The starting design was a 68-residue minibinder, modelled with its first strand lying alongside a strand of the target, a sporulation protein from Rossellomorea marisflavi.

Target sequence: MKTPGFIGNMVVSETFTGSMWLNVASLLGKGLLRSIDKRRSPMLLRKYMSLNGVGSAMIDLTLPKDHYRKGEKLSGKFHINGGIVDQLLTKIECQLVVIYENGKKEEIIDTRIVAITHALETEEKDMYSFVYQIPDDLPGEHSGARYLFRTKLKFEEGQDSVDEDYVTIQ

Starting binder: MSHRIIVELSIPKRDGHWRYDLEADVYAVDEDGNERLIGVLEAVIESDTPLDPDALIAAHRARMEAGL

Folding the sequences together gives this model.
Amino acid sequence: MKTPGFIGNMVVSETFTGSMWLNVASLLGKGLLRSIDKRRSPMLLRKYMSLNGVGSAMIDLTLPKDHYRKGEKLSGKFHINGGIVDQLLTKIECQLVVIYENGKKEEIIDTRIVAITHALETEEKDMYSFVYQIPDDLPGEHSGARYLFRTKLKFEEGQDSVDEDYVTIQ
Amino acid sequence: MSHRIIVELSIPKRDGHWRYDLEADVYAVDEDGNERLIGVLEAVIESDTPLDPDALIAAHRARMEAGL
Repeated sequence: MKTPGFIGNMVVSETFTGSMWLNVASLLGKGLLRSIDKRRSPMLLRKYMSLNGVGSAMIDLTLPKDHYRKGEKLSGKFHINGGIVDQLLTKIECQLVVIYENGKKEEIIDTRIVAITHALETEEKDMYSFVYQIPDDLPGEHSGARYLFRTKLKFEEGQDSVDEDYVTIQ
Repeated sequence: MSHRIIVELSIPKRDGHWRYDLEADVYAVDEDGNERLIGVLEAVIESDTPLDPDALIAAHRARMEAGL
């Protein structure tokens, strides 16, 4: 049986499903509330720290250059480095944001979400391709606006990991 | 042979109107873990009210899975 035709190029990393060990809803609700920090194992302490952003997995968007033209197609990579515990990744959210002069106002131009379900092991490295078509028209072109990509790595539980990359768009 | 589906959602800025561009890529995965892109399912959804991104992603994934 022939599979459907190939429409576009996209490179993605393998996804491993380890959601069973990350099913903290039932266990977390009882064990964590009862003062987990009294004499719990080092793994439970690391888990608690990770939920509060300490030693959590990190994301970095790598771009080939820092200046682009409107309408240009951009190709980059999301690099993910595992932290001190295994974590279930749920999505990568990357937003193009315009920041106006004075720095007090920002506007989200586009939001890209890559839905992943991946049990990222401690210190595991992973990579996802990022391909983005910069709009032909952008707000802020006459006001000295600054642009950045704000990337968030989201987990089943715990704080997001955030990365920001400024770019010049002309 | 196993399959891996990656869903992407793009939400361009609109005033009073919401557009959601969805793409589901399906990969065939061999015994050695090598991946080959074998299909892409695209959809555009426009709405006068905001929709739940997680629900849109889940529905689009399910639609791609149904075609396998």

All structures and outcomes here were computed, and reflect predicted interface quality rather than any experiment.

Binder residues V7, L9, I11 and K13 made backbone hydrogen bonds with target residues A115, I113, T111 and I109, respectively, an antiparallel pairing. Side chains filled in around this seam. The binder's E8 formed a salt bridge with target R112 and rested on target V114, while its S10 hydrogen-bonded to the same arginine. Binder L9 lay against target I113, and binder K13 against target I109 and E107, forming a salt bridge with the latter. From the binder's helix, D54 paired with target K91 and I57 covered target A115.

The first mutant carried G67L, near the end of the binder's helix, where the glycine had no stable contact with the target. It outperformed the starting design in silico. The binder shifted, but the leucine found no lasting partner either, so direct contacts did not explain the gain. Leucine favors a helix more than glycine does and may have steadied this end. The mutant became the parent, the design on which further replacements were made and against which they were compared.

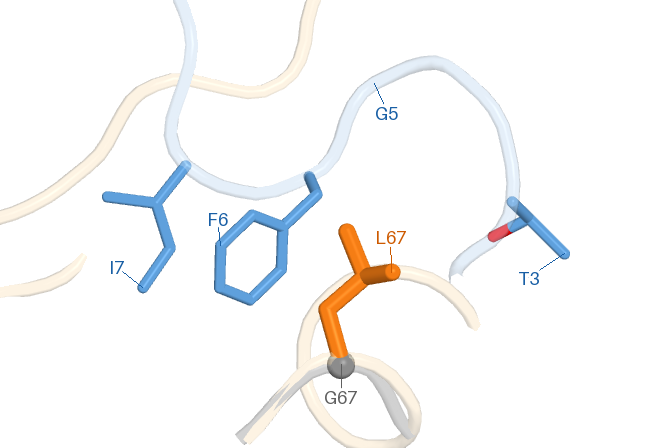
G67L near target T3, G5, F6 and I7, with the earlier binder overlaid on the new pose, the old side chain in gray, the new one in orange and target residues in blue. These views use one predicted model apiece and draw its polar contacts as dashes; the text goes by what most predictions agree on, which may be fewer bonds.

R61Q replaced an arginine in the binder's helix that only grazed target A115 and T117. Predicted binding was weaker than the parent's. The pose moved, and the glutamine kept no regular contact with the target. The arginine's reach or charge may have mattered more than its faint contacts suggested, and it was retained.

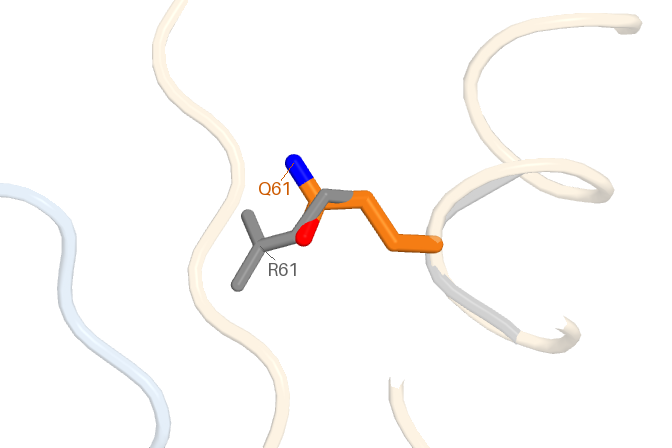
R61Q, with the parent overlaid on the new pose and no target residue near enough to show.

In the same helix, P53R exchanged a proline that brushed target I113. The modelled interaction stayed about as strong. With the binder repositioned, the arginine formed a salt bridge to target E93. Such a pair has to repay the cost of shedding water and ordering a long side chain, and this one perhaps only broke even. The parent was kept.

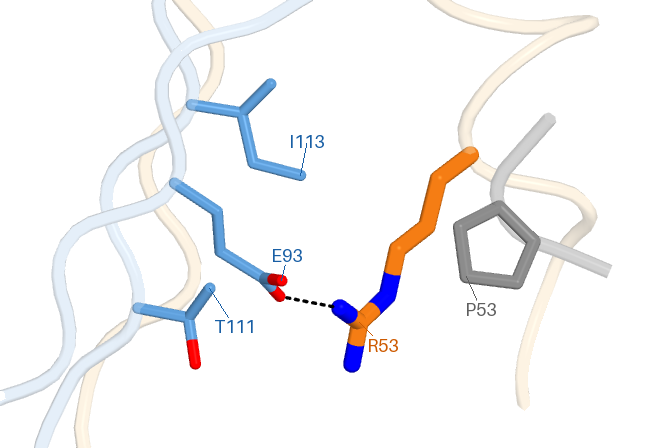
P53R with target E93, T111 and I113.

D52Y altered the neighboring binder loop position, whose aspartate had no persistent target contact. This mutant was predicted to bind far worse and was dropped. The binder shifted and the tyrosine also lacked a partner, leaving no contact to account for the loss. An aspartate just before a helix often caps its exposed backbone NH groups, so the replacement may have disturbed the binder's own structure.

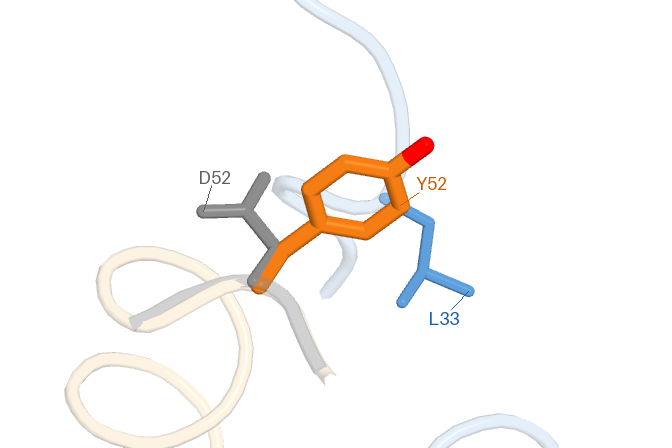
D52Y and target L33, with the parent superimposed on the new pose.

On the binder's pairing strand, S10Q lengthened a serine that both touched and hydrogen-bonded to target R112. Predicted binding was essentially unchanged. In an adjusted pose, the glutamine still lay against that arginine without the hydrogen bond, suggesting that this bond was dispensable. The serine stayed.

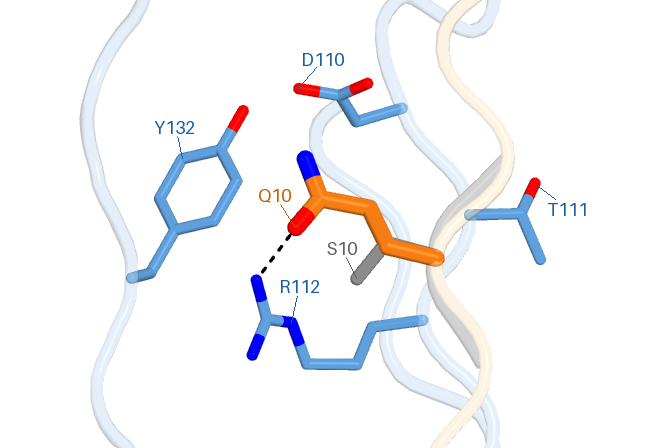
S10Q among target D110, T111, R112 and Y132, with the parent overlaid on the new pose.

R63A trimmed a binder helix arginine that formed a salt bridge with target E14. The mutant underperformed the parent by a wide margin in silico and was discarded. It could not be placed on the target with confidence, so no new contacts could be read. Alanine has neither the charge nor the length for that bridge, which probably helped anchor the helix.

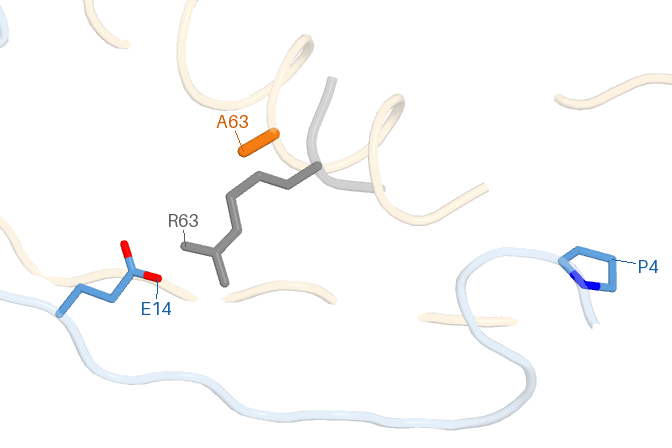
R63A with target P4 and E14.

P12R changed a proline in the binder's first strand that made only glancing contact with target I109 and D110. The modelled interaction got much stronger. The new arginine formed a salt bridge with target D110 and leaned on target P135. As the binder resettled, its R14 gained a salt bridge to target D137, while its K13 lost both the backbone hydrogen bond and the packing with target I109. Matching arginines to this acidic patch apparently outweighed fraying the end of the strand pairing, although removing a rigid proline may also have contributed. This mutant, carrying G67L and P12R, became the parent.

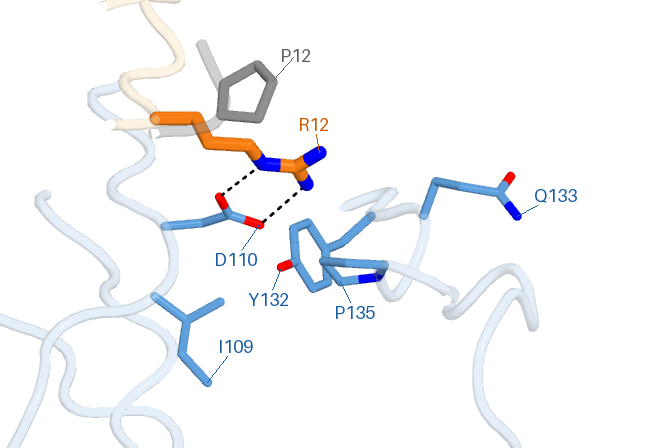
P12R with target I109, D110, Y132, Q133 and P135.

T49E put a negative charge in a binder loop, at a threonine with no settled target contact. It performed on a par with the new parent in silico and was not adopted. The glutamate likewise engaged nothing, which may explain the indifference. A shift in pose let binder I38 make a backbone hydrogen bond with target S19, without evident benefit.

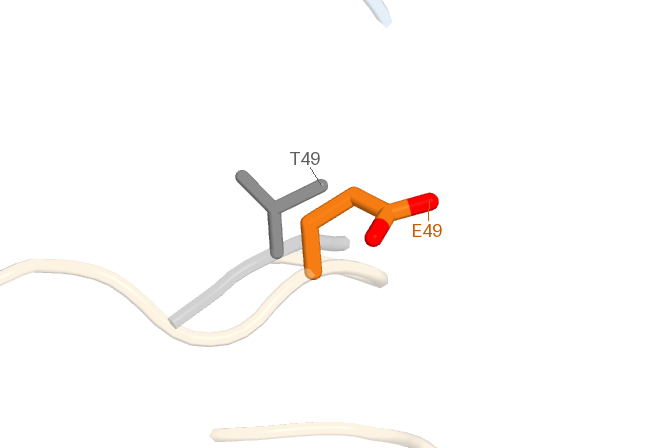
T49E, with no target residue within drawing distance.

L67M returned to the end of the binder's helix, where the leucine had no regular target partner. The replacement was expected neither to help nor to hurt. Methionine also made no stable contact, though binder R12 and R14 now nestled against target D110 and D137, respectively. Both leucine and methionine suit helices, consistent with the idea that the earlier gain came from replacing glycine. Leucine was kept.

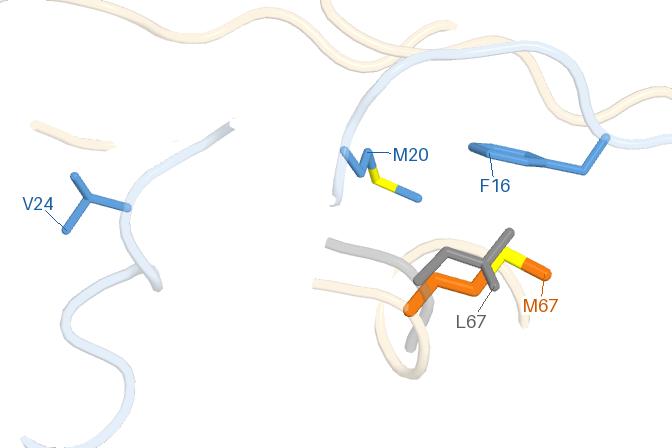
L67M with target F16, M20 and V24.

Next door, A66V enlarged a binder alanine that had no sustained contact with the target. Predicted binding remained about level. The valine stayed out of the interface too, and the same extra packing of binder R12 and R14 on the target aspartates appeared. That packing seemed to add little to the existing salt bridges, and the parent stood.

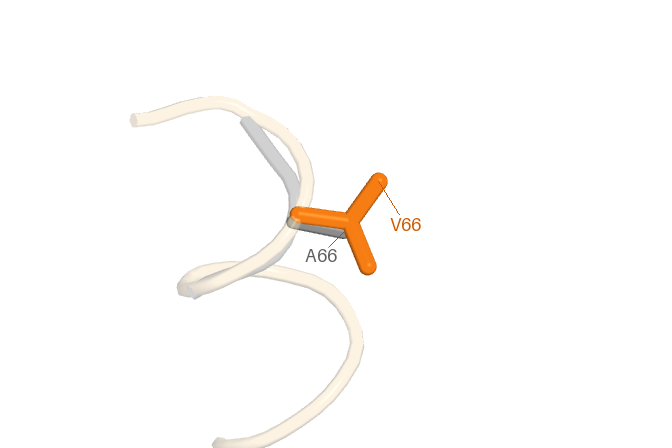
A66V, with the parent superimposed on the new pose and no target residue close enough to draw.

In the binder's third strand, A43F placed an aromatic ring where alanine had rested against target E14. The mutant was predicted to bind about as well as the parent. It took a different pose, however, in which the phenylalanine had no consistent target contact. The ring may not have fitted the original arrangement, a reminder that similar outcomes can hide different structures. It was not carried forward.

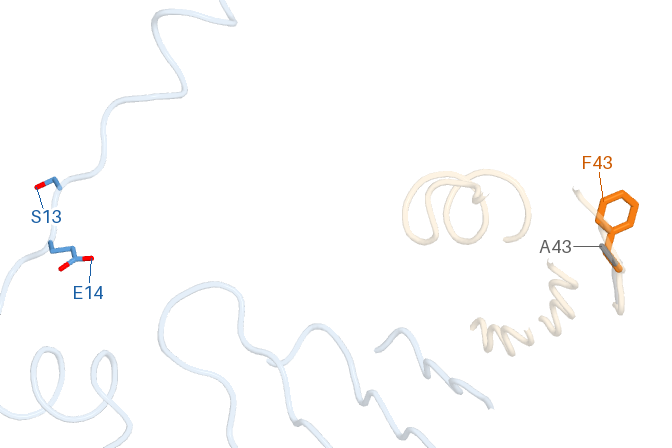
A43F with target S13 and E14.

I11L swapped one isomer for another in the binder's pairing strand, where isoleucine sat against target T111 and hydrogen-bonded to its backbone. The modelled interaction got weaker. Leucine preserved both contacts in a shifted pose, and binder R12 added packing on target D110, so the contacts offered no clear explanation. Isoleucine branches at the beta carbon, which favors strands, and may have held this segment in better shape. It remained in place.

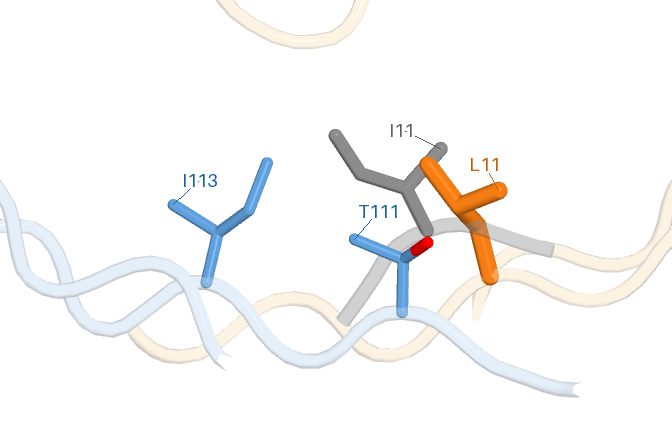
I11L with target T111 and I113.

L9Y replaced the binder leucine that packed against target I113 and shared a backbone hydrogen bond with it. Predicted binding was much weaker, and the mutant was set aside. No reliable pose emerged. A plausible reading was that tyrosine's larger, rigid ring and polar tip could not be accommodated in the middle of the seam.

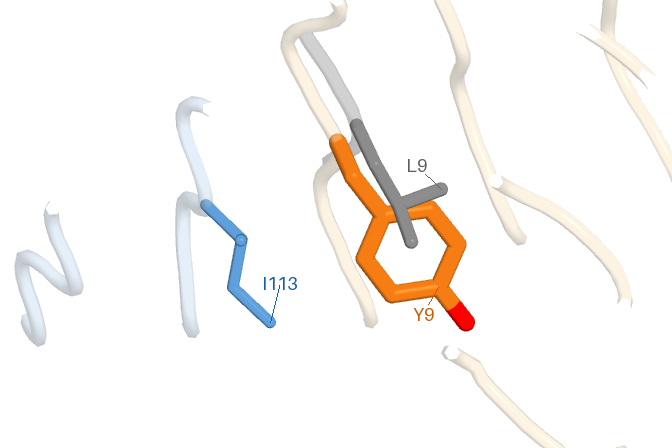
L9Y with target I113.

V40M changed a valine in the binder's third strand that lacked any steady target contact. In silico, mutant and parent were roughly tied. The methionine made a backbone hydrogen bond with target M10, and binder R14 settled against target D137. A backbone bond needs no particular side chain, and this one, away from the main pairing, apparently added little. Valine was retained.

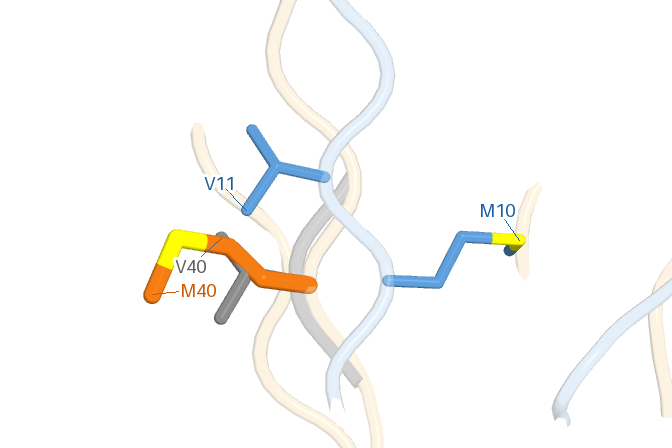
V40M beside target M10 and V11, with the parent overlaid on the new pose.

R12N shortened the binder arginine that bridged to target D110 and lay on target P135. The replacement was expected to hurt and was not kept. The binder shifted, and asparagine hydrogen-bonded to target D110 but lacked both the charge pairing and the contact with target P135. Since proline and asparagine each fell short of arginine, its charge and reach probably mattered beyond simply freeing the backbone.

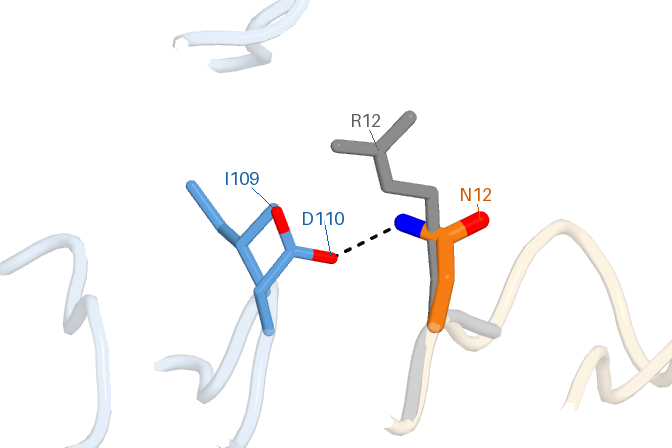
R12N beside target I109 and D110, with the parent superimposed on the new pose.

L51F altered a binder loop leucine with no lasting hold on the target. The modelled interaction was about the same. After a shift in pose, the phenylalanine touched target G18, perhaps too superficially to bury much nonpolar surface. The parent was left unchanged.

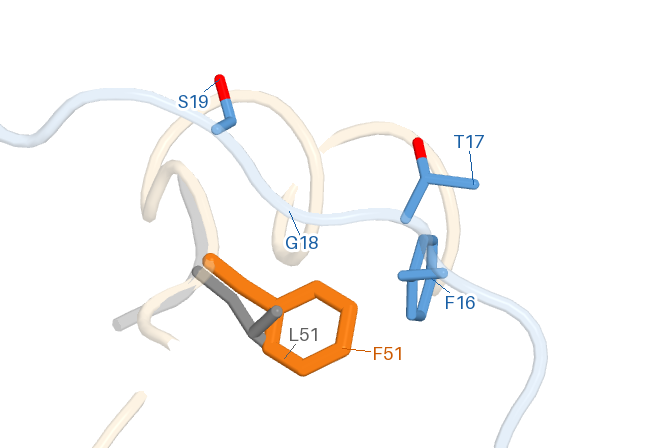
L51F near target F16, T17, G18 and S19, with the parent overlaid on the new pose.

L9W put tryptophan in place of the binder leucine that met target I113 through both backbone and side chain. It underperformed heavily in silico and was rejected. As with tyrosine, the binder's placement was too uncertain to assign contacts. Together, the two mutants suggested that this site had room for leucine but not for a bulky aromatic ring.

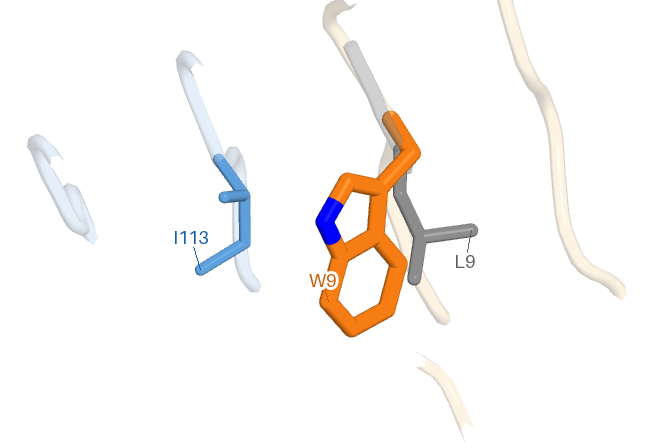
L9W with target I113.

The best design overall carried G67L and P12R. It had a confidently modelled interface and was predicted to bind far better than the starting design.

Final binder: MSHRIIVELSIRKRDGHWRYDLEADVYAVDEDGNERLIGVLEAVIESDTPLDPDALIAAHRARMEALL

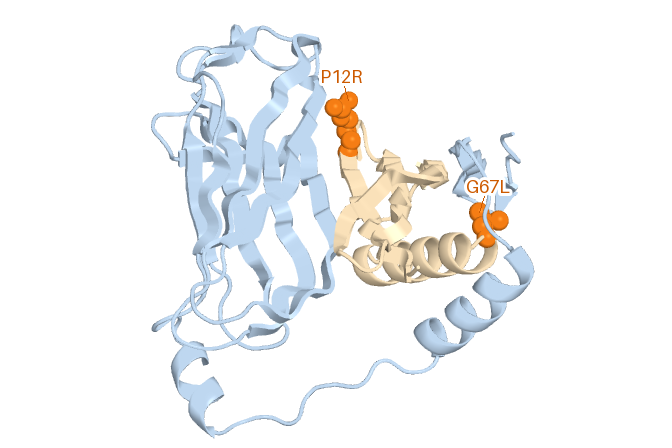
The final complex, with the target in pale blue, the binder in pale orange and the replaced binder side chains, R12 and L67, as orange spheres.

For this target, the predictions favored a binder strand whose V7, L9 and I11 paired with the backbone of target A115, I113 and T111. Binder position 9 did best with leucine and position 11 with beta-branched isoleucine, while position 10 accepted serine or glutamine. Complementary charges surrounded this core: binder R12 and R14 faced target D110 and D137, binder R63 faced target E14, and binder E8 and D54 faced target R112 and K91. Of these, only binder positions 12 and 63 were varied, and both favored a long, positive side chain. Binder R4, A43 and I57 completed the interface at target Y128, E14 and A115.

Elsewhere in the binder, the predictions favored keeping D52 and R61 and having leucine or methionine at position 67, despite little or no direct contact. New peripheral contacts brought no clear predicted gain. The replacements most worth avoiding were large aromatics at binder position 9, tyrosine at 52, and short, neutral residues in place of the arginines at 12 and 63.